# Interface mutations in an antibody Fv against a DUF7344 protein

The target was a DUF7344 domain-containing protein from Halogeometricum.

Target sequence: MFETLADATPRRVLLALTDDAPVTVRTLARRVEPDSRVSSTRTVLRHQHLPKLERHGFVWWDRADGTVGRGSRWSDVRSILDAIEYPAERTVPA

Starting Fv, with heavy (HC) and light (LC) chains each numbered sequentially: VH: QVQLVQSGAEVKKPGASVKVSCKASGYTVDDRGIHWVRQAPGQGLEWMGYIFFDDGVTKYNEKFKGKATMTSDTSASTAYMELSSLRSDDTAVYYCARLDPGSRDALAYWGQGTTVTVSS VL: DIVMTQSPSTLSASVGDRVTITCKASQSIGTKLAWYQQKPGKAPKLLISDASTLQSGVPSRFSGSGSGTEFTLTISSLQPDDFATYFCQQSTSGRYTFGQGTKLEIK

Predicted complex (target, then binder):
């Protein structure tokens, strides 16, 4: 999952999609790395983060139109985000 | 409160085109998409595609590629769908719809529908 | 594409009845399913999102359940206002697909 990754970018992607989905990859890039060039962040998202998240079923990603949304396994994402963000505090399952 | 108001009914001859509008109000225009849904007489609902106001990015159901063209005017909070080379089987009610941020992936806001009738 | 199949196509029932409408997906969609109600000449109305989340203002006699490939909409005690056509809709993979609809008629 994301437990072995120190990179905060996958977590920021999942958080951004919690707030609003579907979105364009361009909009996602602005939200996850606001201090970076959009073109650079889009490249990293397309080559590194979105393929990984898609393989886990957490997002769907349409490469042709450049849109991203919540995948079929999105129900697992909330538990993962709580565990990453607050490892010392346990979240009671819903 | 979000409201989607569509342009009025249209009667067209085969071969013509029609442009349906969908004006959003009650919200500031954002990067959410406007969806278009078709319903032929006596039939079910059929998703046609969506357009995002921010980027103008579109996604079409393959069935409607070449038939429908979606555009938007962000400053007017208005989405458009143009149907070209109209045929009698394009006769339908065309709805615009929008996702609810809280429900996420469900079409919570619907326009009143625009009836397009294609007849000789 | 993901095909959504509703059953039954038509359902006859009386006021006060408990009714169940089923929606099956051709592949797993998790909980990415919505239910809509449509009355003649009107736009569809969203009832349920995320398989089981009741929209604000929808009466509590409506409920949804299911995950994966099988989903149900239940009306616990039919009211006169509930006679309508019902649609399910999936929202995975950036494509939106509706079921063919279930017409709920007065018996």
């Amino acid at each position: 999952m994301f437990e072995t990754l120190a990179d905060a970018t996958p977590r920021r992607v999942l958080l951004a999609l919690t707030d609003d989905a579907p979105v364009t990859v361009r909009t996602l890039a602005r939200r996850v790395e606001p201090d970076s060039r959009v073109s650079s962040t889009r490249t990293v998202l397309r080559h590194q983060h979105l393929p990984k998240l898609e393989r886990h079923g957490f997002v769907w990603w349409d490469r042709a139109d450049g849109t991203v949304g919540r995948g079929s396994r999105w129900s697992d994402v909330r538990s993962i985000l709580d565990a990453i963000e607050y490892p010392a505090e346990r979240t009671v399952p819903a | 409160q979000v409201q989607l108001v569509q342009s009025g009914a249209e009667v067209k001859k085969p071969g013509a085109s029609v442009k349906v509008s969908c004006k959003a109000s009650g919200y500031t225009v954002d990067d959410r998409g406007i969806h278009w849904v078709r319903q032929a007489p006596g039939q079910g609902l059929e998703w046609m595609g969506y357009i995002f106001f921010d980027d103008g990015v579109t996604k079409y159901n393959e069935k409607f590629k070449g038939k429908a063209t979606m555009t938007s005017d962000t400053s007017a909070s208005t989405a458009y769908m143009e149907l070209s080379s109209l045929r009698s089987d394009d006769t339908a009610v065309y709805y615009c719809a929008r996702l609810d941020p809280g429900s996420r992936d469900a079409l919570a806001y619907w326009g009143q529908g625009t009836t397009v009738t294609v007849s000789s | 594409d993901i095909v959504m199949t509703q059953s039954p196509s038509t359902l006859s029932a009386s006021v006060g009845d408990r009714v169940t409408i089923t929606c099956k997906a051709s592949q797993s969609i998790g909980t990415k399913l919505a239910w809509y109600q449509q009355k003649p000449g009107k736009a569809p109305k969203l009832l349920i999102s995320d398989a089981s989340t009741l929209q604000s203002g929808v009466p509590s006699r409506f409920s949804g359940s299911g995950s994966g490939t099988e989903f149900t909409l239940t009306i616990s005690s039919l009211q006169p206002d509930d006679f309508a056509t019902y649609f399910c809709q999936q929202s995975t993979s950036g494509r939106y697909t509706f079921g063919q609809g279930t017409k709920l008629e007065i018996k």

Every structure and every effect on binding described here was predicted by computation rather than measured.

## The CDR-H1, CDR-H2 and light-chain loops

The first mutant changed HC Lys59 to His in CDR-H2, where the lysine formed salt bridges with target Asp62 and Asp65. The mutation was predicted to be neutral, so the starting design remained the incumbent, the best design so far. Histidine hydrogen-bonded to both aspartates and lay against them, which probably compensated for the lost charge pairs.

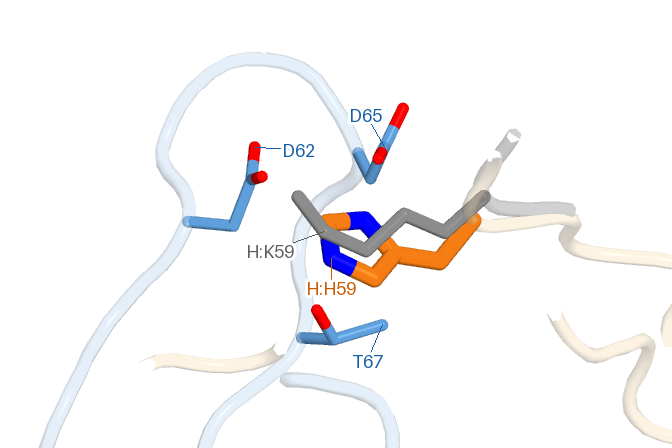
HC Lys59 to His, with the old side chain in gray, the new one in orange, and target Asp62, Asp65 and Thr67 in blue. Each close-up shows one of several predicted models, with close polar atoms joined by dashes; the text follows the consensus of the predictions, so the two can differ.

The next mutant combined HC Arg32 to His, HC Asp55 to Thr and LC Thr92 to Ile. The arginine had paired with target Asp20, the aspartate had hydrogen-bonded to target Thr24, and the threonine had touched target Ser72. It scored about level with the incumbent and was set aside. HC His32 only grazed its partner, while HC Thr55 and LC Ile92 kept their packing. New contacts, including LC Ser93 against target Trp60, may have offset the lost polar interactions.

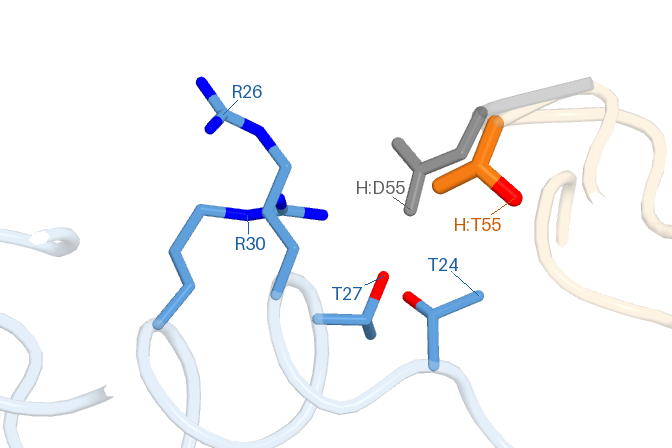
HC Asp55 to Thr, beside target Thr24, Arg26, Thr27 and Arg30.

LC Ile29 to Ser altered a CDR-L1 residue that only brushed target Ser72. It was predicted to be neutral and was not kept. Serine made no lasting target contact, suggesting that this position contributed little directly.

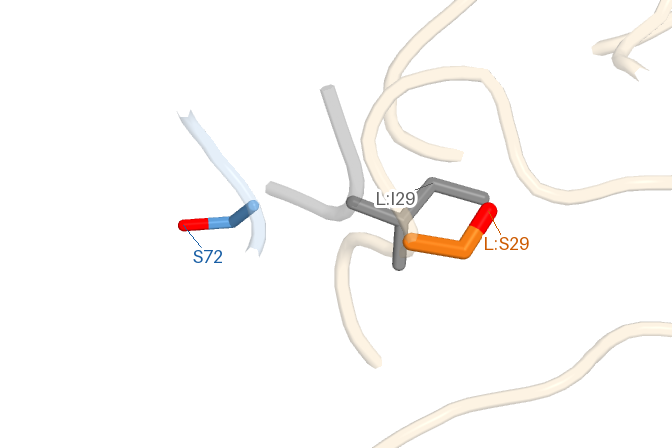
LC Ile29 to Ser, near target Ser72.

HC Arg32 to Tyr replaced the CDR-H1 arginine that lay against target Asp20 and formed a salt bridge with it. This mutant was predicted to bind worse and was dropped. It could not be placed reliably on the target. Because histidine had been tolerated here without the salt bridge, albeit alongside other mutations, the larger ring may have mattered more than the missing charge.

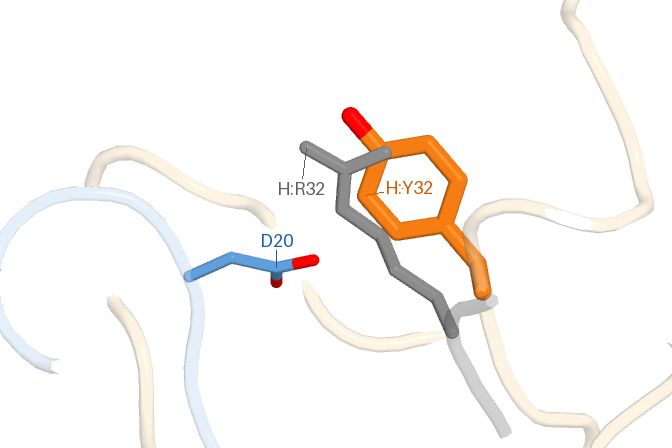
HC Arg32 to Tyr, overlaid on the incumbent's pose beside target Asp20.

## Around the target loop at Asp20 to Pro22

HC Gly33 to His added a side chain in CDR-H1 where glycine had made no consistent target contact. The result was a predicted gain, and the mutant became the incumbent. Histidine rested against target Pro22, and the backbone of HC Ser103 gained a hydrogen bond to target Arg70. Aromatic rings often pack well against proline, which plausibly accounted for the benefit.

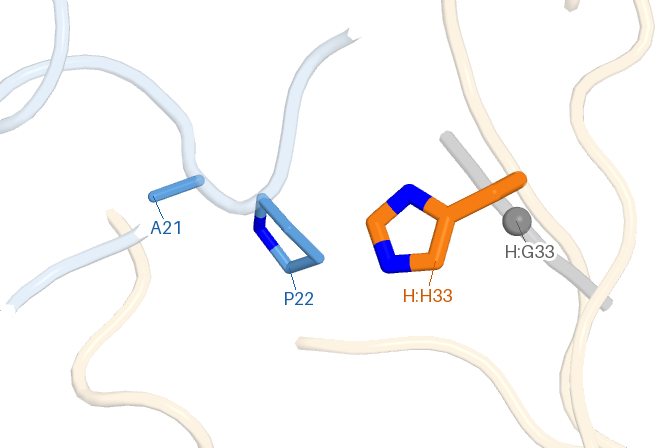
HC Gly33 to His, with target Ala21 and Pro22.

HC His33 to Ile, HC Phe52 to Val and LC Lys32 to His were then made together. The histidine had touched target Pro22, the phenylalanine had covered target Pro22, Val23, Thr24 and Thr67, and the lysine had lain along target Arg70. The mutant scored far below the incumbent and was discarded. No dependable model of the complex emerged. Removing both rings from the proline may have undermined the packing, although no mutation could be singled out.

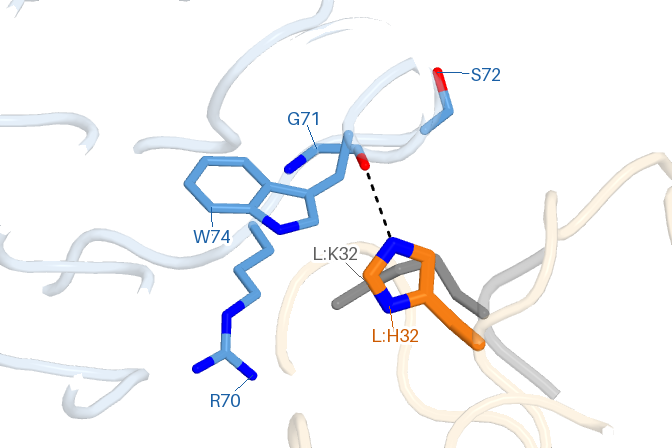
LC Lys32 to His, near target Arg70, Gly71, Ser72 and Trp74.

In CDR-H3, HC Leu99 to Asn replaced a side chain in only marginal contact with target Ala21 and Pro22. The mutant was predicted to bind far better and became the incumbent. Asparagine hydrogen-bonded to the backbone of target Ala21. An amide of roughly leucine's size probably satisfied a polar backbone group that a hydrocarbon could not.

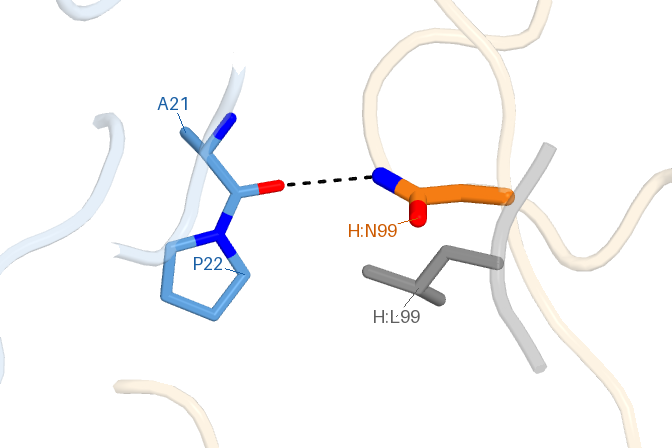
HC Leu99 to Asn, beside target Ala21 and Pro22.

HC Asn99 to Trp exchanged that amide, the partner of the target Ala21 backbone, for an indole. This brought a large predicted loss, and asparagine stayed. The mutant's position on the target was uncertain, but tryptophan was probably too bulky to fit or to reproduce the hydrogen bond.

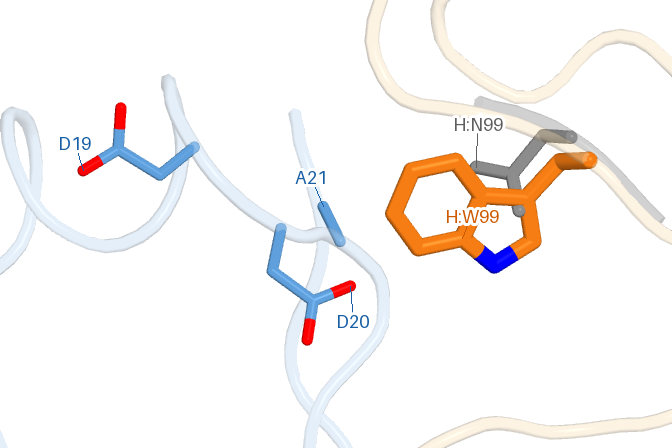
HC Asn99 to Trp, with target Asp19, Asp20 and Ala21.

HC His33 to Pro changed the ring that rested on target Pro22. It was predicted to be deleterious, so histidine was retained. The new proline still touched the same residue, and the contacts therefore did not explain the loss. Its constrained backbone may have suited CDR-H1 poorly.

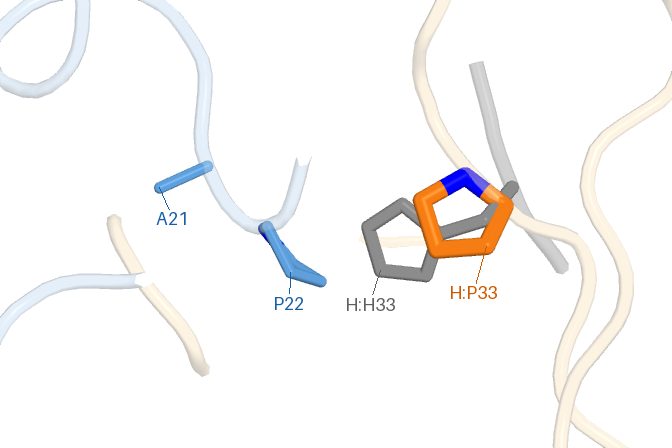
HC His33 to Pro, next to target Ala21 and Pro22.

## The target strands at Trp60 and Arg70

Another mutant joined HC Arg32 to Tyr, HC Asp54 to Glu and HC Arg104 to Gly. In the incumbent, HC Arg32 paired with target Asp20, HC Asp54 had no stable partner, and HC Arg104 leaned on target Arg70, close to the like charges of that residue and target Arg78. The combination was predicted to bind far worse and was rejected. It gave no trustworthy bound structure. The tyrosine had already been unfavorable alone, and glycine may have cost packing or loosened CDR-H3 despite removing a repulsion.

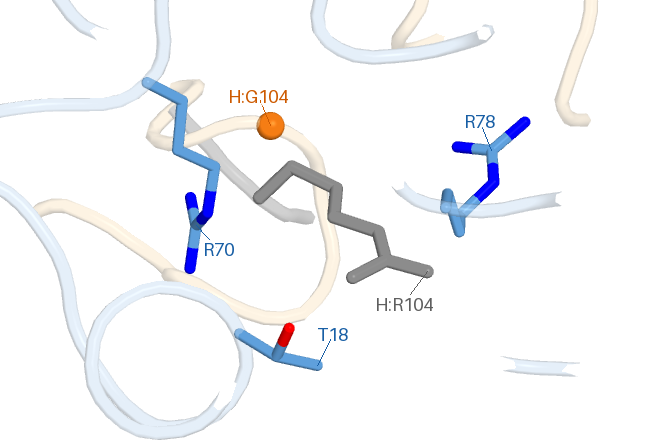
HC Arg104 to Gly, superimposed on the incumbent's pose with target Thr18, Arg70 and Arg78.

HC Asp105 to Glu came together with LC Lys32 to Tyr and LC Ser93 to Tyr. The aspartate had formed a salt bridge with target Arg70. The lysine had hydrogen-bonded to that residue's backbone and touched both it and target Gly71, while the serine had contacted target Trp60. This mutant scored above the incumbent and replaced it.

HC Glu105 kept the salt bridge and added packing against target Arg70. LC Tyr32 hydrogen-bonded to the backbones of both target Arg70 and Gly71, and LC Tyr93 lay against target Trp60. HC Asn99 also gained a hydrogen bond to target Asp20. A closer fit around the target arginine was a likely cause, but the credit belonged to the set as a whole.

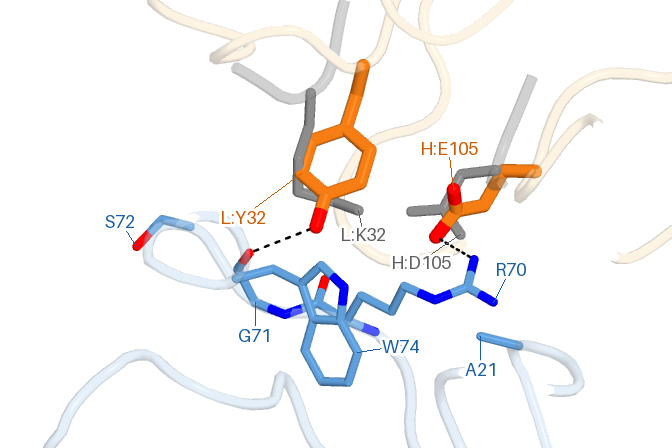
LC Lys32 to Tyr and HC Asp105 to Glu, with target Ala21, Arg70, Gly71, Ser72 and Trp74.

HC Asn99 to Ser, HC Glu105 to Arg and LC Tyr93 to His followed. The asparagine had bonded to target Asp20 and Ala21, the glutamate had paired with target Arg70, and the tyrosine had touched target Trp60. Together they were predicted to be strongly deleterious, and none was kept. The new contacts could not be assigned with confidence. Arginine probably faced repulsion from target Arg70, and serine may have been too short to reach its partners, but these effects were not separated.

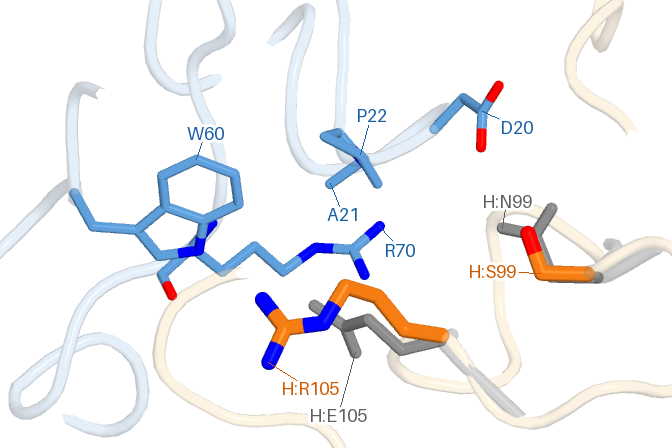
HC Glu105 to Arg and HC Asn99 to Ser, overlaid on the incumbent's pose with target Asp20, Ala21, Pro22, Trp60 and Arg70.

LC Tyr93 to Lys changed only the CDR-L3 residue lying on target Trp60. The mutant was predicted to bind about as well as the incumbent, which stayed. Lysine also packed against the tryptophan, presumably through its methylene groups, so an aromatic ring seemed unnecessary here.

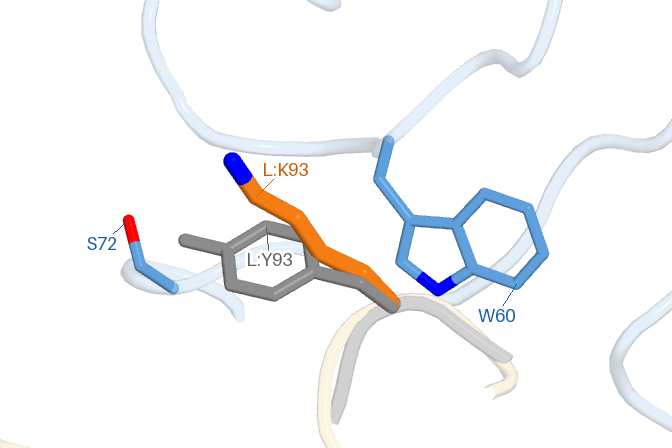
LC Tyr93 to Lys, beside target Trp60 and Ser72.

## The CDR-H2 and CDR-L3 surfaces

HC Phe52 to Tyr added a hydroxyl to the ring covering target Pro22, Val23, Thr24 and Thr67. A large predicted loss followed, and phenylalanine was retained. Tyrosine hydrogen-bonded to the backbones of target Pro22 and Val23 but left target Thr67. HC Arg32, HC Asp55 and HC Glu105 also lost packing against their partners. Accommodating the hydroxyl may have shifted the wider interface, at a cost that the new hydrogen bonds could not repay.

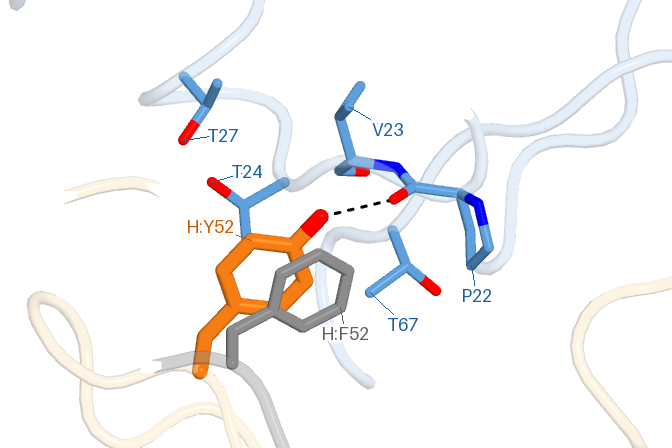
HC Phe52 to Tyr, among target Pro22, Val23, Thr24, Thr27 and Thr67.

HC Thr58 to Asn was combined with LC Tyr93 to Trp and LC Gly94 to Phe. The threonine had skimmed target Asp65, while the tyrosine had rested on target Trp60 and the glycine had scarcely reached it. The mutant scored far below the incumbent and was not adopted. Its binding geometry was unresolved. Adjacent large rings may have crowded the target tryptophan, or CDR-L3 may have needed glycine's flexibility, though an effect of the HC mutation could not be excluded.

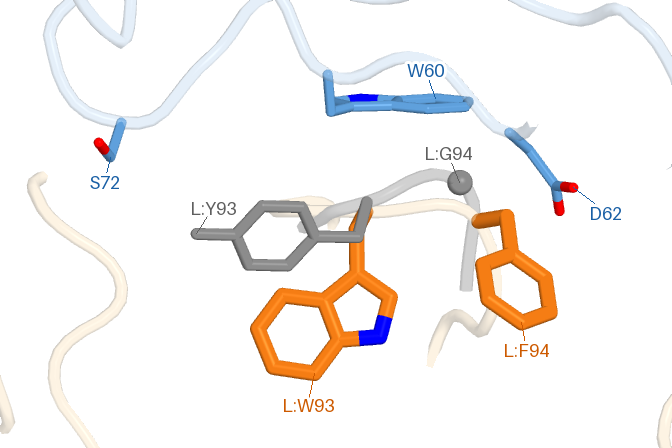
LC Tyr93 to Trp and LC Gly94 to Phe, placed on the incumbent's pose with target Trp60, Asp62 and Ser72.

## The interface as a whole

The best design carried HC Gly33 to His, HC Leu99 to Asn, HC Asp105 to Glu, LC Lys32 to Tyr and LC Ser93 to Tyr. It was predicted to bind far better than the starting Fv, and its interface was modelled with confidence.

Final sequence: VH: QVQLVQSGAEVKKPGASVKVSCKASGYTVDDRHIHWVRQAPGQGLEWMGYIFFDDGVTKYNEKFKGKATMTSDTSASTAYMELSSLRSDDTAVYYCARNDPGSREALAYWGQGTTVTVSS VL: DIVMTQSPSTLSASVGDRVTITCKASQSIGTYLAWYQQKPGKAPKLLISDASTLQSGVPSRFSGSGSGTEFTLTISSLQPDDFATYFCQQSTYGRYTFGQGTKLEIK

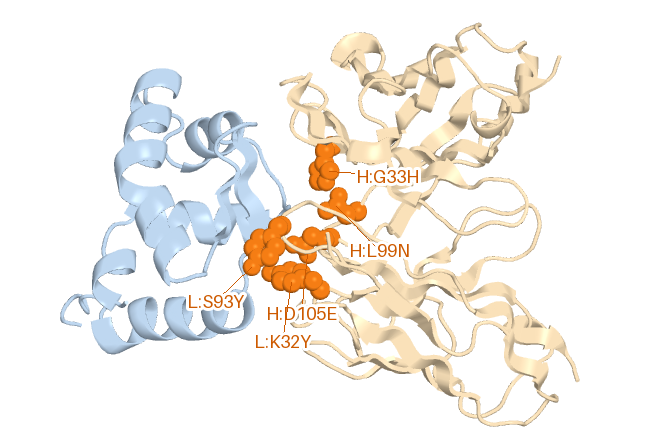
The whole final complex, with the target in pale blue, the binder in pale orange and the side chains that differ from the start as orange spheres.

The predictions favored a binder that covered target Pro22 with flat rings, HC His33 and HC Phe52, and offered a compact amide, HC Asn99, to target Asp20 and the Ala21 backbone. Around target Arg70, they favored an acid at HC 105 and a backbone-bonding tyrosine at LC 32, although that gain was seen only in combination with LC Tyr93. Other sites were more permissive: lysine or histidine at HC 59 suited target Asp62 and Asp65, and tyrosine or lysine at LC 93 suited target Trp60.

The single mutations argued against tyrosine at HC 32 or HC 52, proline at HC 33 and tryptophan at HC 99. With less certainty, the combined mutants argued against a small side chain at HC 52, glycine at HC 104, a positive charge at HC 105 and paired bulky rings at LC 93 and LC 94.